# Fitting a nanobody to a bacterial plasmid stabilization protein

A surface that mixes oily and charged side chains poses a chemical problem. Covering the oily groups is favorable, but stripping water from neighboring charges is costly unless the binder supplies partners for them. The largely helical site on this target, a bacterial plasmid stabilization protein, was such a surface.

Target sequence: MKVKIDKSFEKDTKKVKDKKLLAKVADVIEQVQSSENNRGIKNLKKLKGSHNCYRIRVGEYRIGIIIEGEMVEFIRFLPRKNVYDQFP

Starting nanobody: EVQLVESGGGVVQPGGSLRLSCAASGFTIMYSKVYWYRQAAGIERELIASIGLEDDINYVDSVKGRFTISRDNSENTMYLQMNSLRAEDTGLYYCAKKSRGKGRDSDRPEDMDYWGQGTLVTVSS

The two are predicted to dock like this:
């Protein structure tokens, strides 16, 4: 699938000082890029109330994404408690 | 299919400047550790700079203050700005990356899994 990194996602990840966590984020992006469809994406869950909004679980964090066709936009990287209120 | 493509090499006079590019595909450069190496004639490839997660930038002593590594996430490209070039900077310049999931802190050429084809820098006279 094609990946687009939103500036908001870039901003969220730049706040993180944990190299191990950032390496997990990098692995998720590469795994999504190598996937043909949503079924190949681990830890994916569709968010209620939004047609194209999903999250990917990474430890205590969540990656907020929008999927449209074969395009995946990485929008937010937030603690799990914040993603359901602040994403989209 | 990870690919790395170097460009921007050429012939310059001592004291001159060049900017090298390393265009990446099959991975996201912003979320990777990527390396610049160079190889002079008759010498093994040597590390000159790296940029990693959190903008973790490292240079070897011989290029500190003269070379600047950077990246442009929108173009998925790493750069090497080379200033105050010297004759000893002549060589073939490569970008390199380890396989996904390798988190070891070894920066030896044999630990790199992906290489570009190189771009030639010649500092003449």
């Amino acid at each position: 699938m094609k990946v687009k990194i939103d500036k908001s996602f870039e901003k969220d990840t730049k706040k993180v000082k944990d190299k191990k966590l950032l390496a997990k984020v990098a692995d998720v992006i590469e795994q999504v890029q190598s996937s043909e469809n949503n079924r190949g994406i681990k830890n994916l869950k569709k968010l209620k109330g939004s047609h194209n909004c999903y999250r990917i679980r990474v430890g205590e964090y969540r990656i907020g994404i929008i999927i449209e066709g074969e395009m995946v936009e990485f929008i937010r990287f937030l603690p799990r408690k914040n993603v359901y209120d602040q994403f989209p | 299919e990870v690919q790395l493509v170097e460009s921007g090499g050429g012939v310059v006079q001592p004291g001159g400047s060049l900017r090298l590019s390393c265009a990446a595909s099959g991975f996201t450069i912003m979320y990777s550790k990527v390396y610049w190496y160079r190889q002079a004639a008759g010498i093994e490839r040597e590390l000159i700079a790296s940029i990693g997660l959190e903008d973790d930038i490292n240079y070897v002593d011989s290029v500190k203050g003269r070379f600047t590594i950077s990246r442009d996430n929108s173009e998925n490209t790493m750069y090497l700005q080379m200033n105050s070039l010297r004759a000893e900077d002549t060589g073939l310049y490569y970008c390199a990356k380890k396989s996904r999931g390798k988190g070891r802190d070894s920066d030896r050429p044999e630990d790199m899994d992906y290489w570009g084809q190189g771009t030639l820098v010649t500092v003449s006279s």

All structures and effects on binding here were a prediction model's guesses, presumably sensible but not measured. Numbering ran sequentially along each chain, not by an antibody scheme. Each round mutated the binding loops (CDR1, CDR2 or CDR3) of the parent, meaning the best design up to that point.

## The CDR1 and CDR2 loops

Round 1 changed G to R at position 26 and F to Y at position 27, both in CDR1. The starting design could not be placed reliably on the target, so neither old residue had known contacts. The verdict on this variant was that its predicted binding was worse, and the parent stayed. Its placement was also uncertain, leaving the drop unexplained.

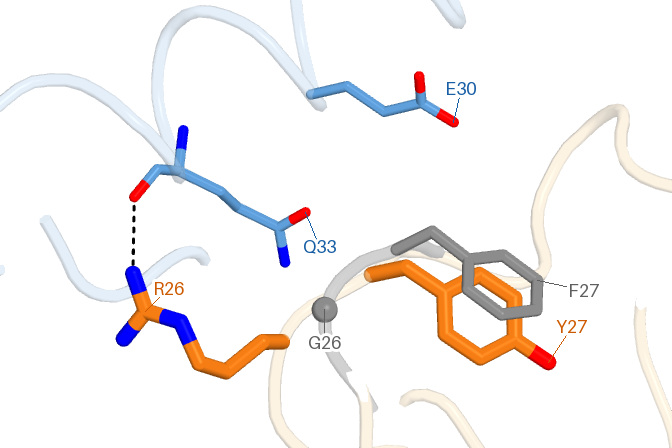
G to R at position 26 and F to Y at position 27, with old side chains gray, new ones orange, and target E30 and Q33 blue. These views use one predicted model apiece and draw its polar contacts as dashes; only those that persist from model to model count as bonds in the text.

Round 2 changed S to F at position 32 in CDR1 and L to G at position 53 in CDR2, neither with established partners. The effect on binding was a probable impairment, so both were dropped. One loop gained a ring and the other lost a side chain, but no dependable complex showed which mattered.

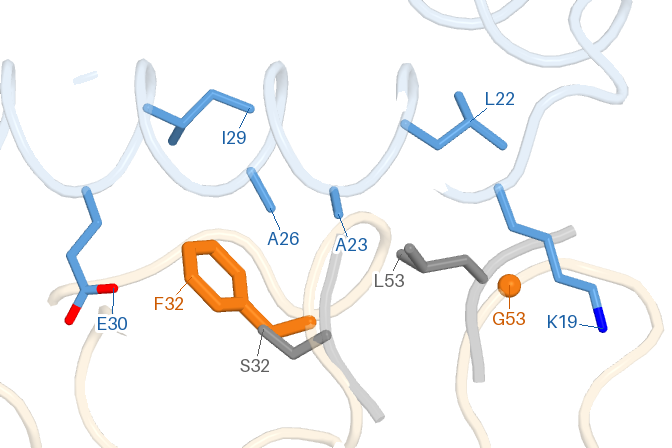
S to F at position 32 and L to G at position 53, with target L22, A23, A26 and E30.

Round 3 changed G to T at position 26 and Y to Q at position 31, again without known contacts. The pair probably left the binder holding less tightly and was discarded. With the variant's placement unresolved, neither mutation could be singled out.

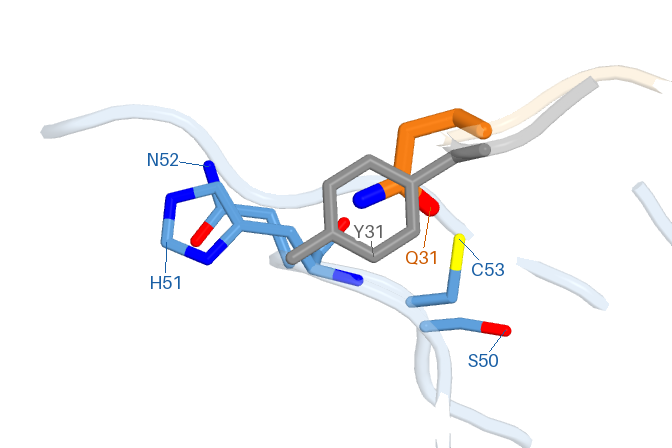
Y to Q at position 31, with the parent overlaid on the variant's pose near target S50, H51, N52 and C53.

Round 4 tried F to K at position 27, exchanging an aromatic ring of unknown role for a flexible cation. Binding dropped, per the model, and F27 stayed. No trustworthy interface emerged to say why.

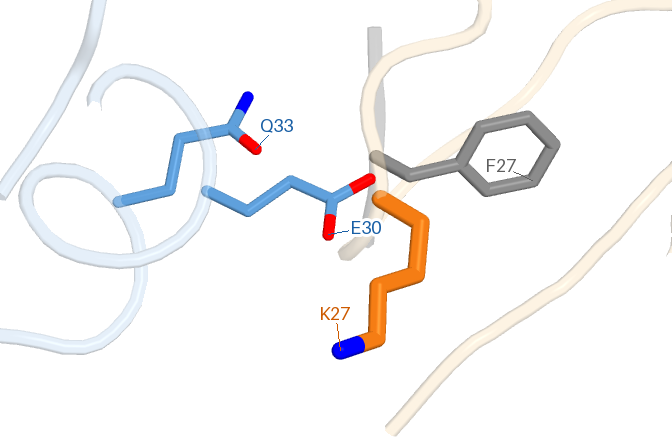
F to K at position 27, with target E30 and Q33.

Round 5 changed M to K at position 30, where the methionine's partners were likewise unknown. Predicted binding strength seemed lower than for the parent, which was retained. The model did not settle where the added charge would sit.

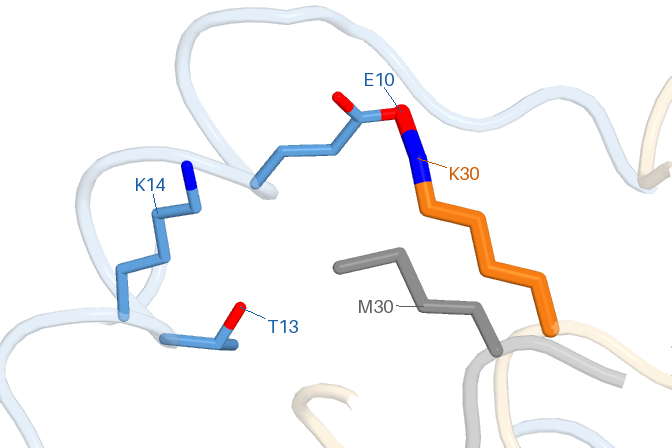
M to K at position 30, with target E10, T13 and K14.

Round 6 changed T to S at position 28 and L to Y at position 53, two residues without assignable contacts. Following these mutations, the binder was expected to bind less tightly, and neither was kept. Its orientation remained too doubtful to support an explanation.

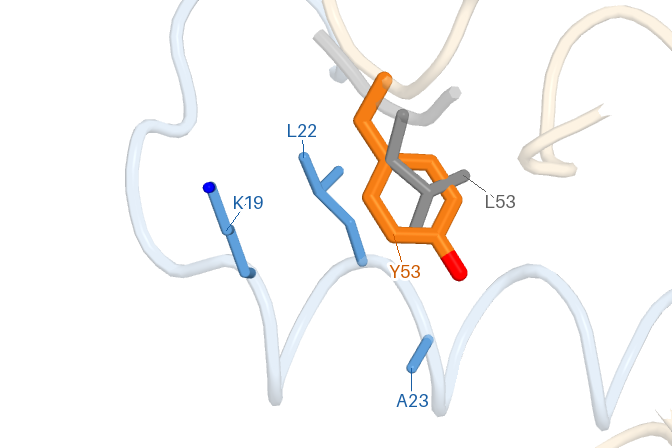
L to Y at position 53, with target K19, L22 and A23.

## CDR3 positions 100 and 101

Round 7 changed G to L at position 101, replacing a glycine with no defined partner. Here the prediction was far better binding, and the variant became the parent. The nanobody now had a well-defined placement, with L101 resting against target E30 and Q31. Both are polar at their tips but have methylene groups that a leucine can cover. That packing may have helped, as may the reduced flexibility of a loop with one less glycine.

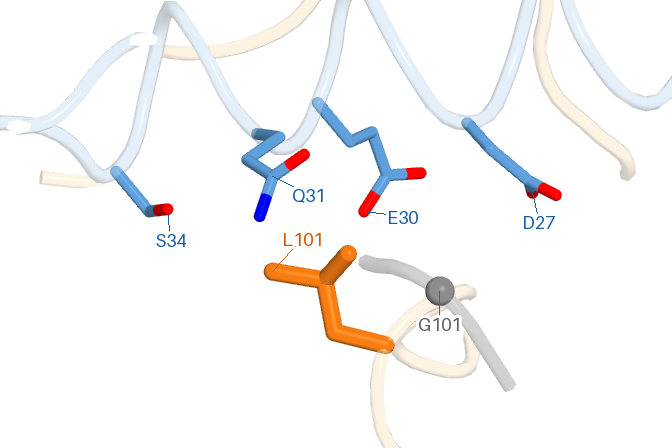
G to L at position 101, with the earlier binder overlaid on the variant's pose near target D27, E30, Q31 and S34.

Round 8 changed R to K at position 100. The arginine had formed a salt bridge with target D27, hydrogen-bonded to the backbone of A23 and lain against A26 and E30, while its own backbone bonded to E30. The result was a probable large impairment, and R100 stayed. The lysine variant had no reliable placement. Since both residues are positive, the difference likely lay in arginine's longer reach and flat guanidinium group, which can donate hydrogen bonds in several directions.

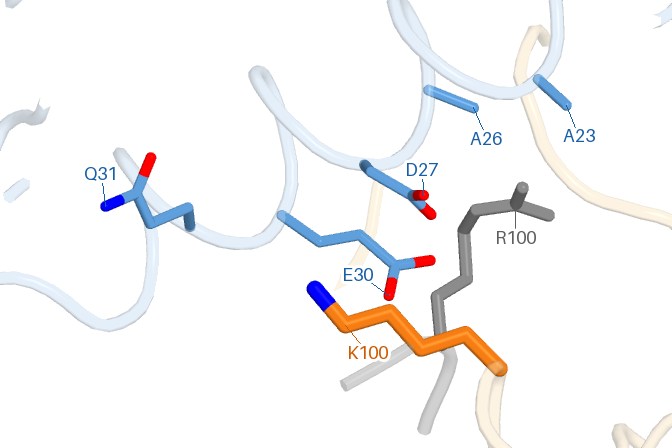
R to K at position 100, with target A23, A26, D27 and E30.

## CDR1 and its target neighbors

Round 9 changed M to D at position 30 and Y to L at position 31. M30 had touched target E10, while Y31 had nestled among target I5, F9, T13, A26 and I29 and hydrogen-bonded to T13. The mutations probably left binding far weaker and were rejected. The model lost its clear view of the complex. An aspartate near E10 could have been repelled, and leucine could have underfilled the tyrosine's space, but this round did not separate the two.

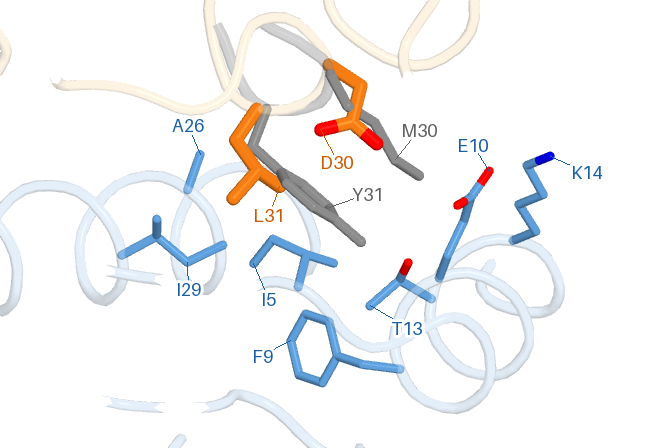
M to D at position 30 and Y to L at position 31, overlaid on the parent's pose near target I5, F9, E10, T13 and I29.

Round 10 tried G to V at position 26 and S to A at position 32, whose old residues only grazed target Q33 and E30, respectively. Binding held about steady, per the model, and the parent stayed. V26 made a backbone hydrogen bond to Q33, while A32 had no lasting contact. Both side chains seemed peripheral, though opposing effects could have canceled.

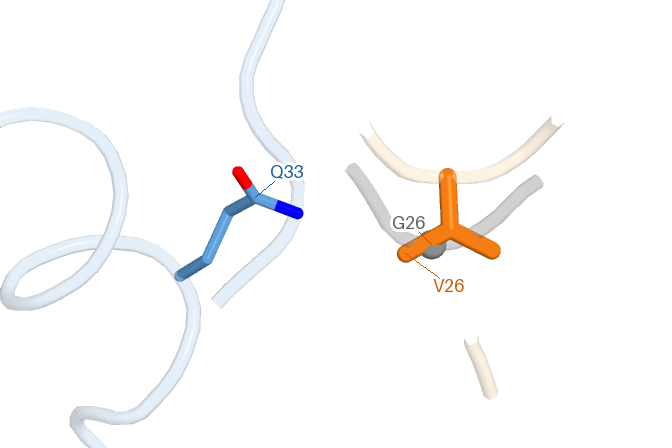
G to V at position 26, with target Q33.

Round 11 changed only Y to V at position 31, removing the ring that spanned target I5, F9, T13, A26 and I29. Computed binding strength seemed far lower than for the parent, so Y31 remained. Valine reached only A26 and I29, and the bond to T13 vanished. The binder shifted: its T28 met target I29 and its M30 moved from E10 to I5 and F9, while its L53 left A26 and its K97 lost a salt bridge to E30. The neighbors apparently could not make up for the missing tyrosine.

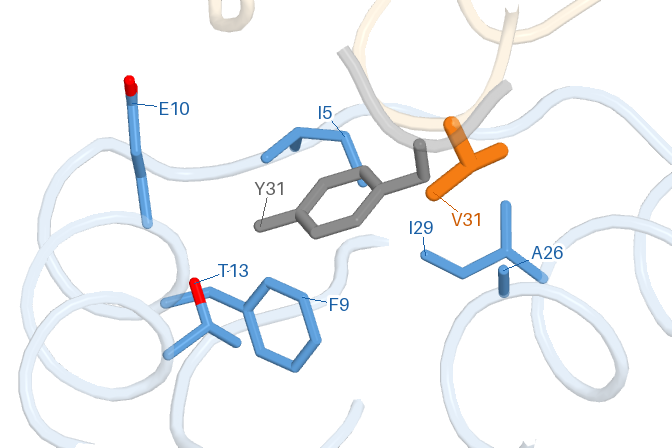
Y to V at position 31, with target I5, F9, T13, A26 and I29.

## CDR1 and CDR3 together

Round 12 changed T to N at position 28 and L to P at position 101. T28 had touched target I5, and L101 had covered target E30 and Q31. After these mutations, the binder was expected to bind far less tightly, and both were abandoned. No credible placement remained. Proline may have distorted CDR3, or the more polar asparagine may have suited I5 poorly.

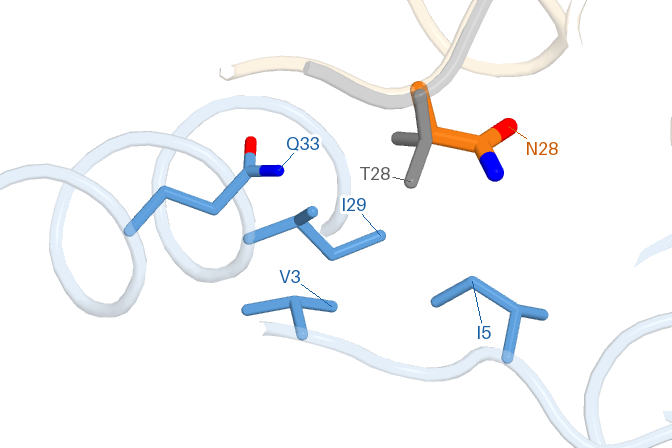
T to N at position 28, with target V3, I5, I29 and Q33.

Round 13 changed K to T at position 98 and R to G at position 100. K98 had merely brushed target E30, whereas R100 had engaged A23, A26, D27 and E30. The upshot was far worse predicted binding, and the parent stood. T98 made no stable contact, and G100 scarcely reached E30. Binder R104 picked up salt bridges to D27 and E30 without rescuing the design. This fitted round 8 in suggesting that positive charge alone could not replace R100, although T98 might have contributed.

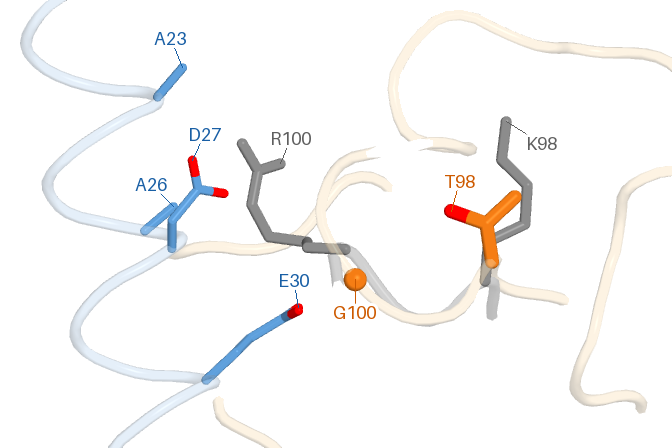
K to T at position 98 and R to G at position 100, with target A23, A26, D27 and E30.

Round 14 changed T to I at position 28, beside target I5, and L to G at position 101, beside target E30 and Q31. The model indicated a severe impairment, and the pair was dropped. I28 contacted target V3, I5 and I29, but G101 only skimmed D27. Binder R100 gained packing against D27 while losing its hold on A23 and A26, and binder L53 also left A26. Given round 7, losing the leucine was the likelier cause, perhaps because it had helped position R100.

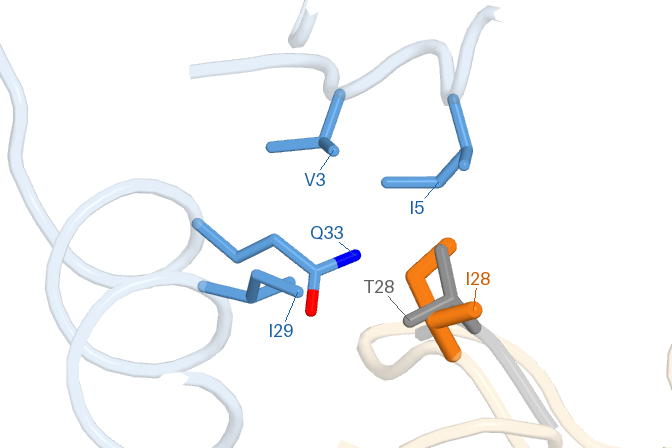
T to I at position 28, with target V3, I5, I29 and Q33.

Round 15 combined T to I at position 28 with G to K at position 103. T28 had leaned on target I5, and G103 had lacked a consistent partner. The pair probably left the binder holding more tightly, and this variant became the parent. I28 still touched I5, while K103 made no steady contact, so the contacts did not explain the gain. A more hydrophobic neighbor for I5 or added charge near the acidic helix could have helped, but neither mutation was tested alone.

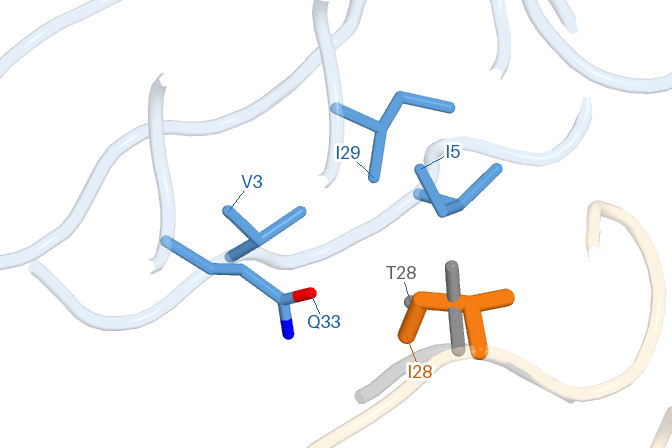
T to I at position 28, shown beside target V3, I5, I29 and Q33.

Round 16 tried Y to L at position 31 by itself, replacing the residue that bonded to target T13 and contacted I5, F9, A26 and I29. Binding dropped sharply, per the model, and Y31 was kept. The variant could not be placed with confidence. Together with the valine result, this suggested that hydrophobicity was insufficient without tyrosine's ring, its hydroxyl or both.

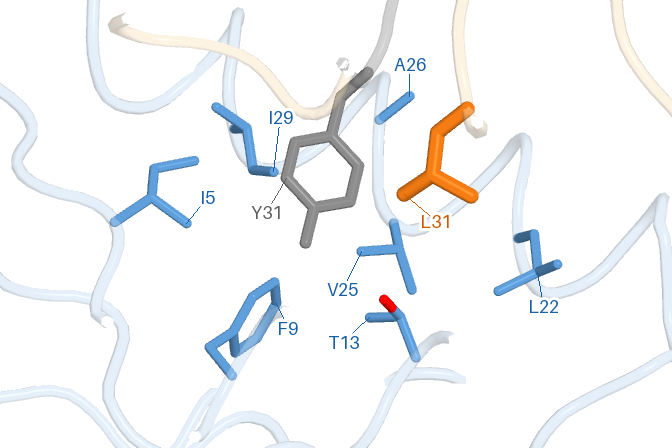
Y to L at position 31, with target I5, F9, T13, A26 and I29.

## CDR2 and CDR3 along the helix

Round 17 changed E to M at position 54 and S to N at position 99. E54 had lain against target L22, and S99 had made glancing contact with target E30. Modelled binding strength seemed higher than for the parent, and both mutations were carried forward. M54 packed against target K17, K19 and L22, and binder D56 gained a salt bridge to K19, while N99 still only grazed E30. Methionine plausibly suited the leucine and the lysines' hydrocarbon stems, though its contribution was not separated from that of N99.

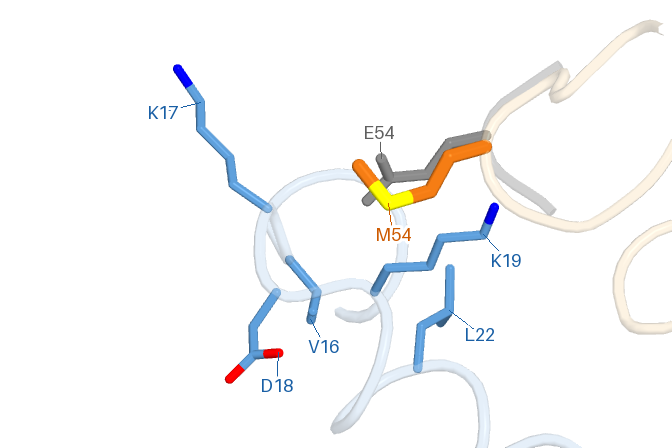
E to M at position 54, with target K17, D18, K19 and L22.

Round 18 changed R to K at position 100 and L to F at position 101. R100 had held target A23, A26, D27 and E30, with L101 against E30 and Q31. Following these mutations, the binder was expected to bind far less tightly, and the parent stayed. F101 kept the leucine's partners. K100 retained a salt bridge to D27 and packed against D27 and E30, but lost A26 and the hydrogen bonds to A23 and E30. A salt bridge that binder K103 had by then formed with D27 also disappeared. Round 8 made the lysine the stronger suspect, without clearing the phenylalanine.

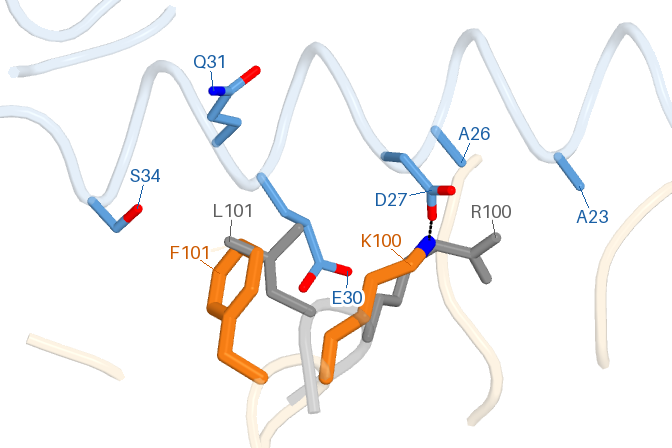
R to K at position 100 and L to F at position 101, with target A23, A26, D27, E30 and Q31.

## The whole interface

The best design came from round 17 and was predicted to bind far better than the start, with a confidently modelled interface. Its new residues were I28, M54, N99, L101 and K103.

Final sequence: EVQLVESGGGVVQPGGSLRLSCAASGFIIMYSKVYWYRQAAGIERELIASIGLMDDINYVDSVKGRFTISRDNSENTMYLQMNSLRAEDTGLYYCAKKNRLKKRDSDRPEDMDYWGQGTLVTVSS

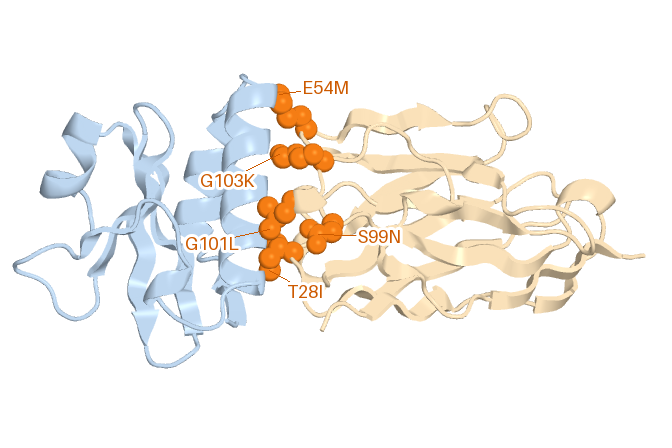
The final complex, with the target pale blue, the binder pale orange and side chains that differ from the start as orange spheres.

The predictions favored a binder built around three positions. Tyrosine at 31 filled the patch formed by target I5, F9, A26 and I29 and hydrogen-bonded to T13. Arginine at 100 paired with target D27 while reaching the backbone of A23. Leucine at 101 covered target E30 and Q31, and was the only mutation that improved predicted binding when made alone.

Around these, with less certain individual credit, the favored design set hydrophobic side chains against the target's hydrocarbon groups: binder I28 on target V3 and I5, M30 on E10 and K14, L53 on L22, A23 and A26, and M54 on K17, K19 and L22. Opposite charges completed the interface, with binder D56, K97 and K103 meeting target K19, E30 and D27, respectively.

The predictions argued against smaller aliphatic residues at 31, lysine at 100 and glycine at 101. Glycine at 100 and proline at 101 also appeared unfavorable, though only in paired mutations. At the central positions, matching charge or oiliness seemed insufficient without the shape and hydrogen bonds to go with it.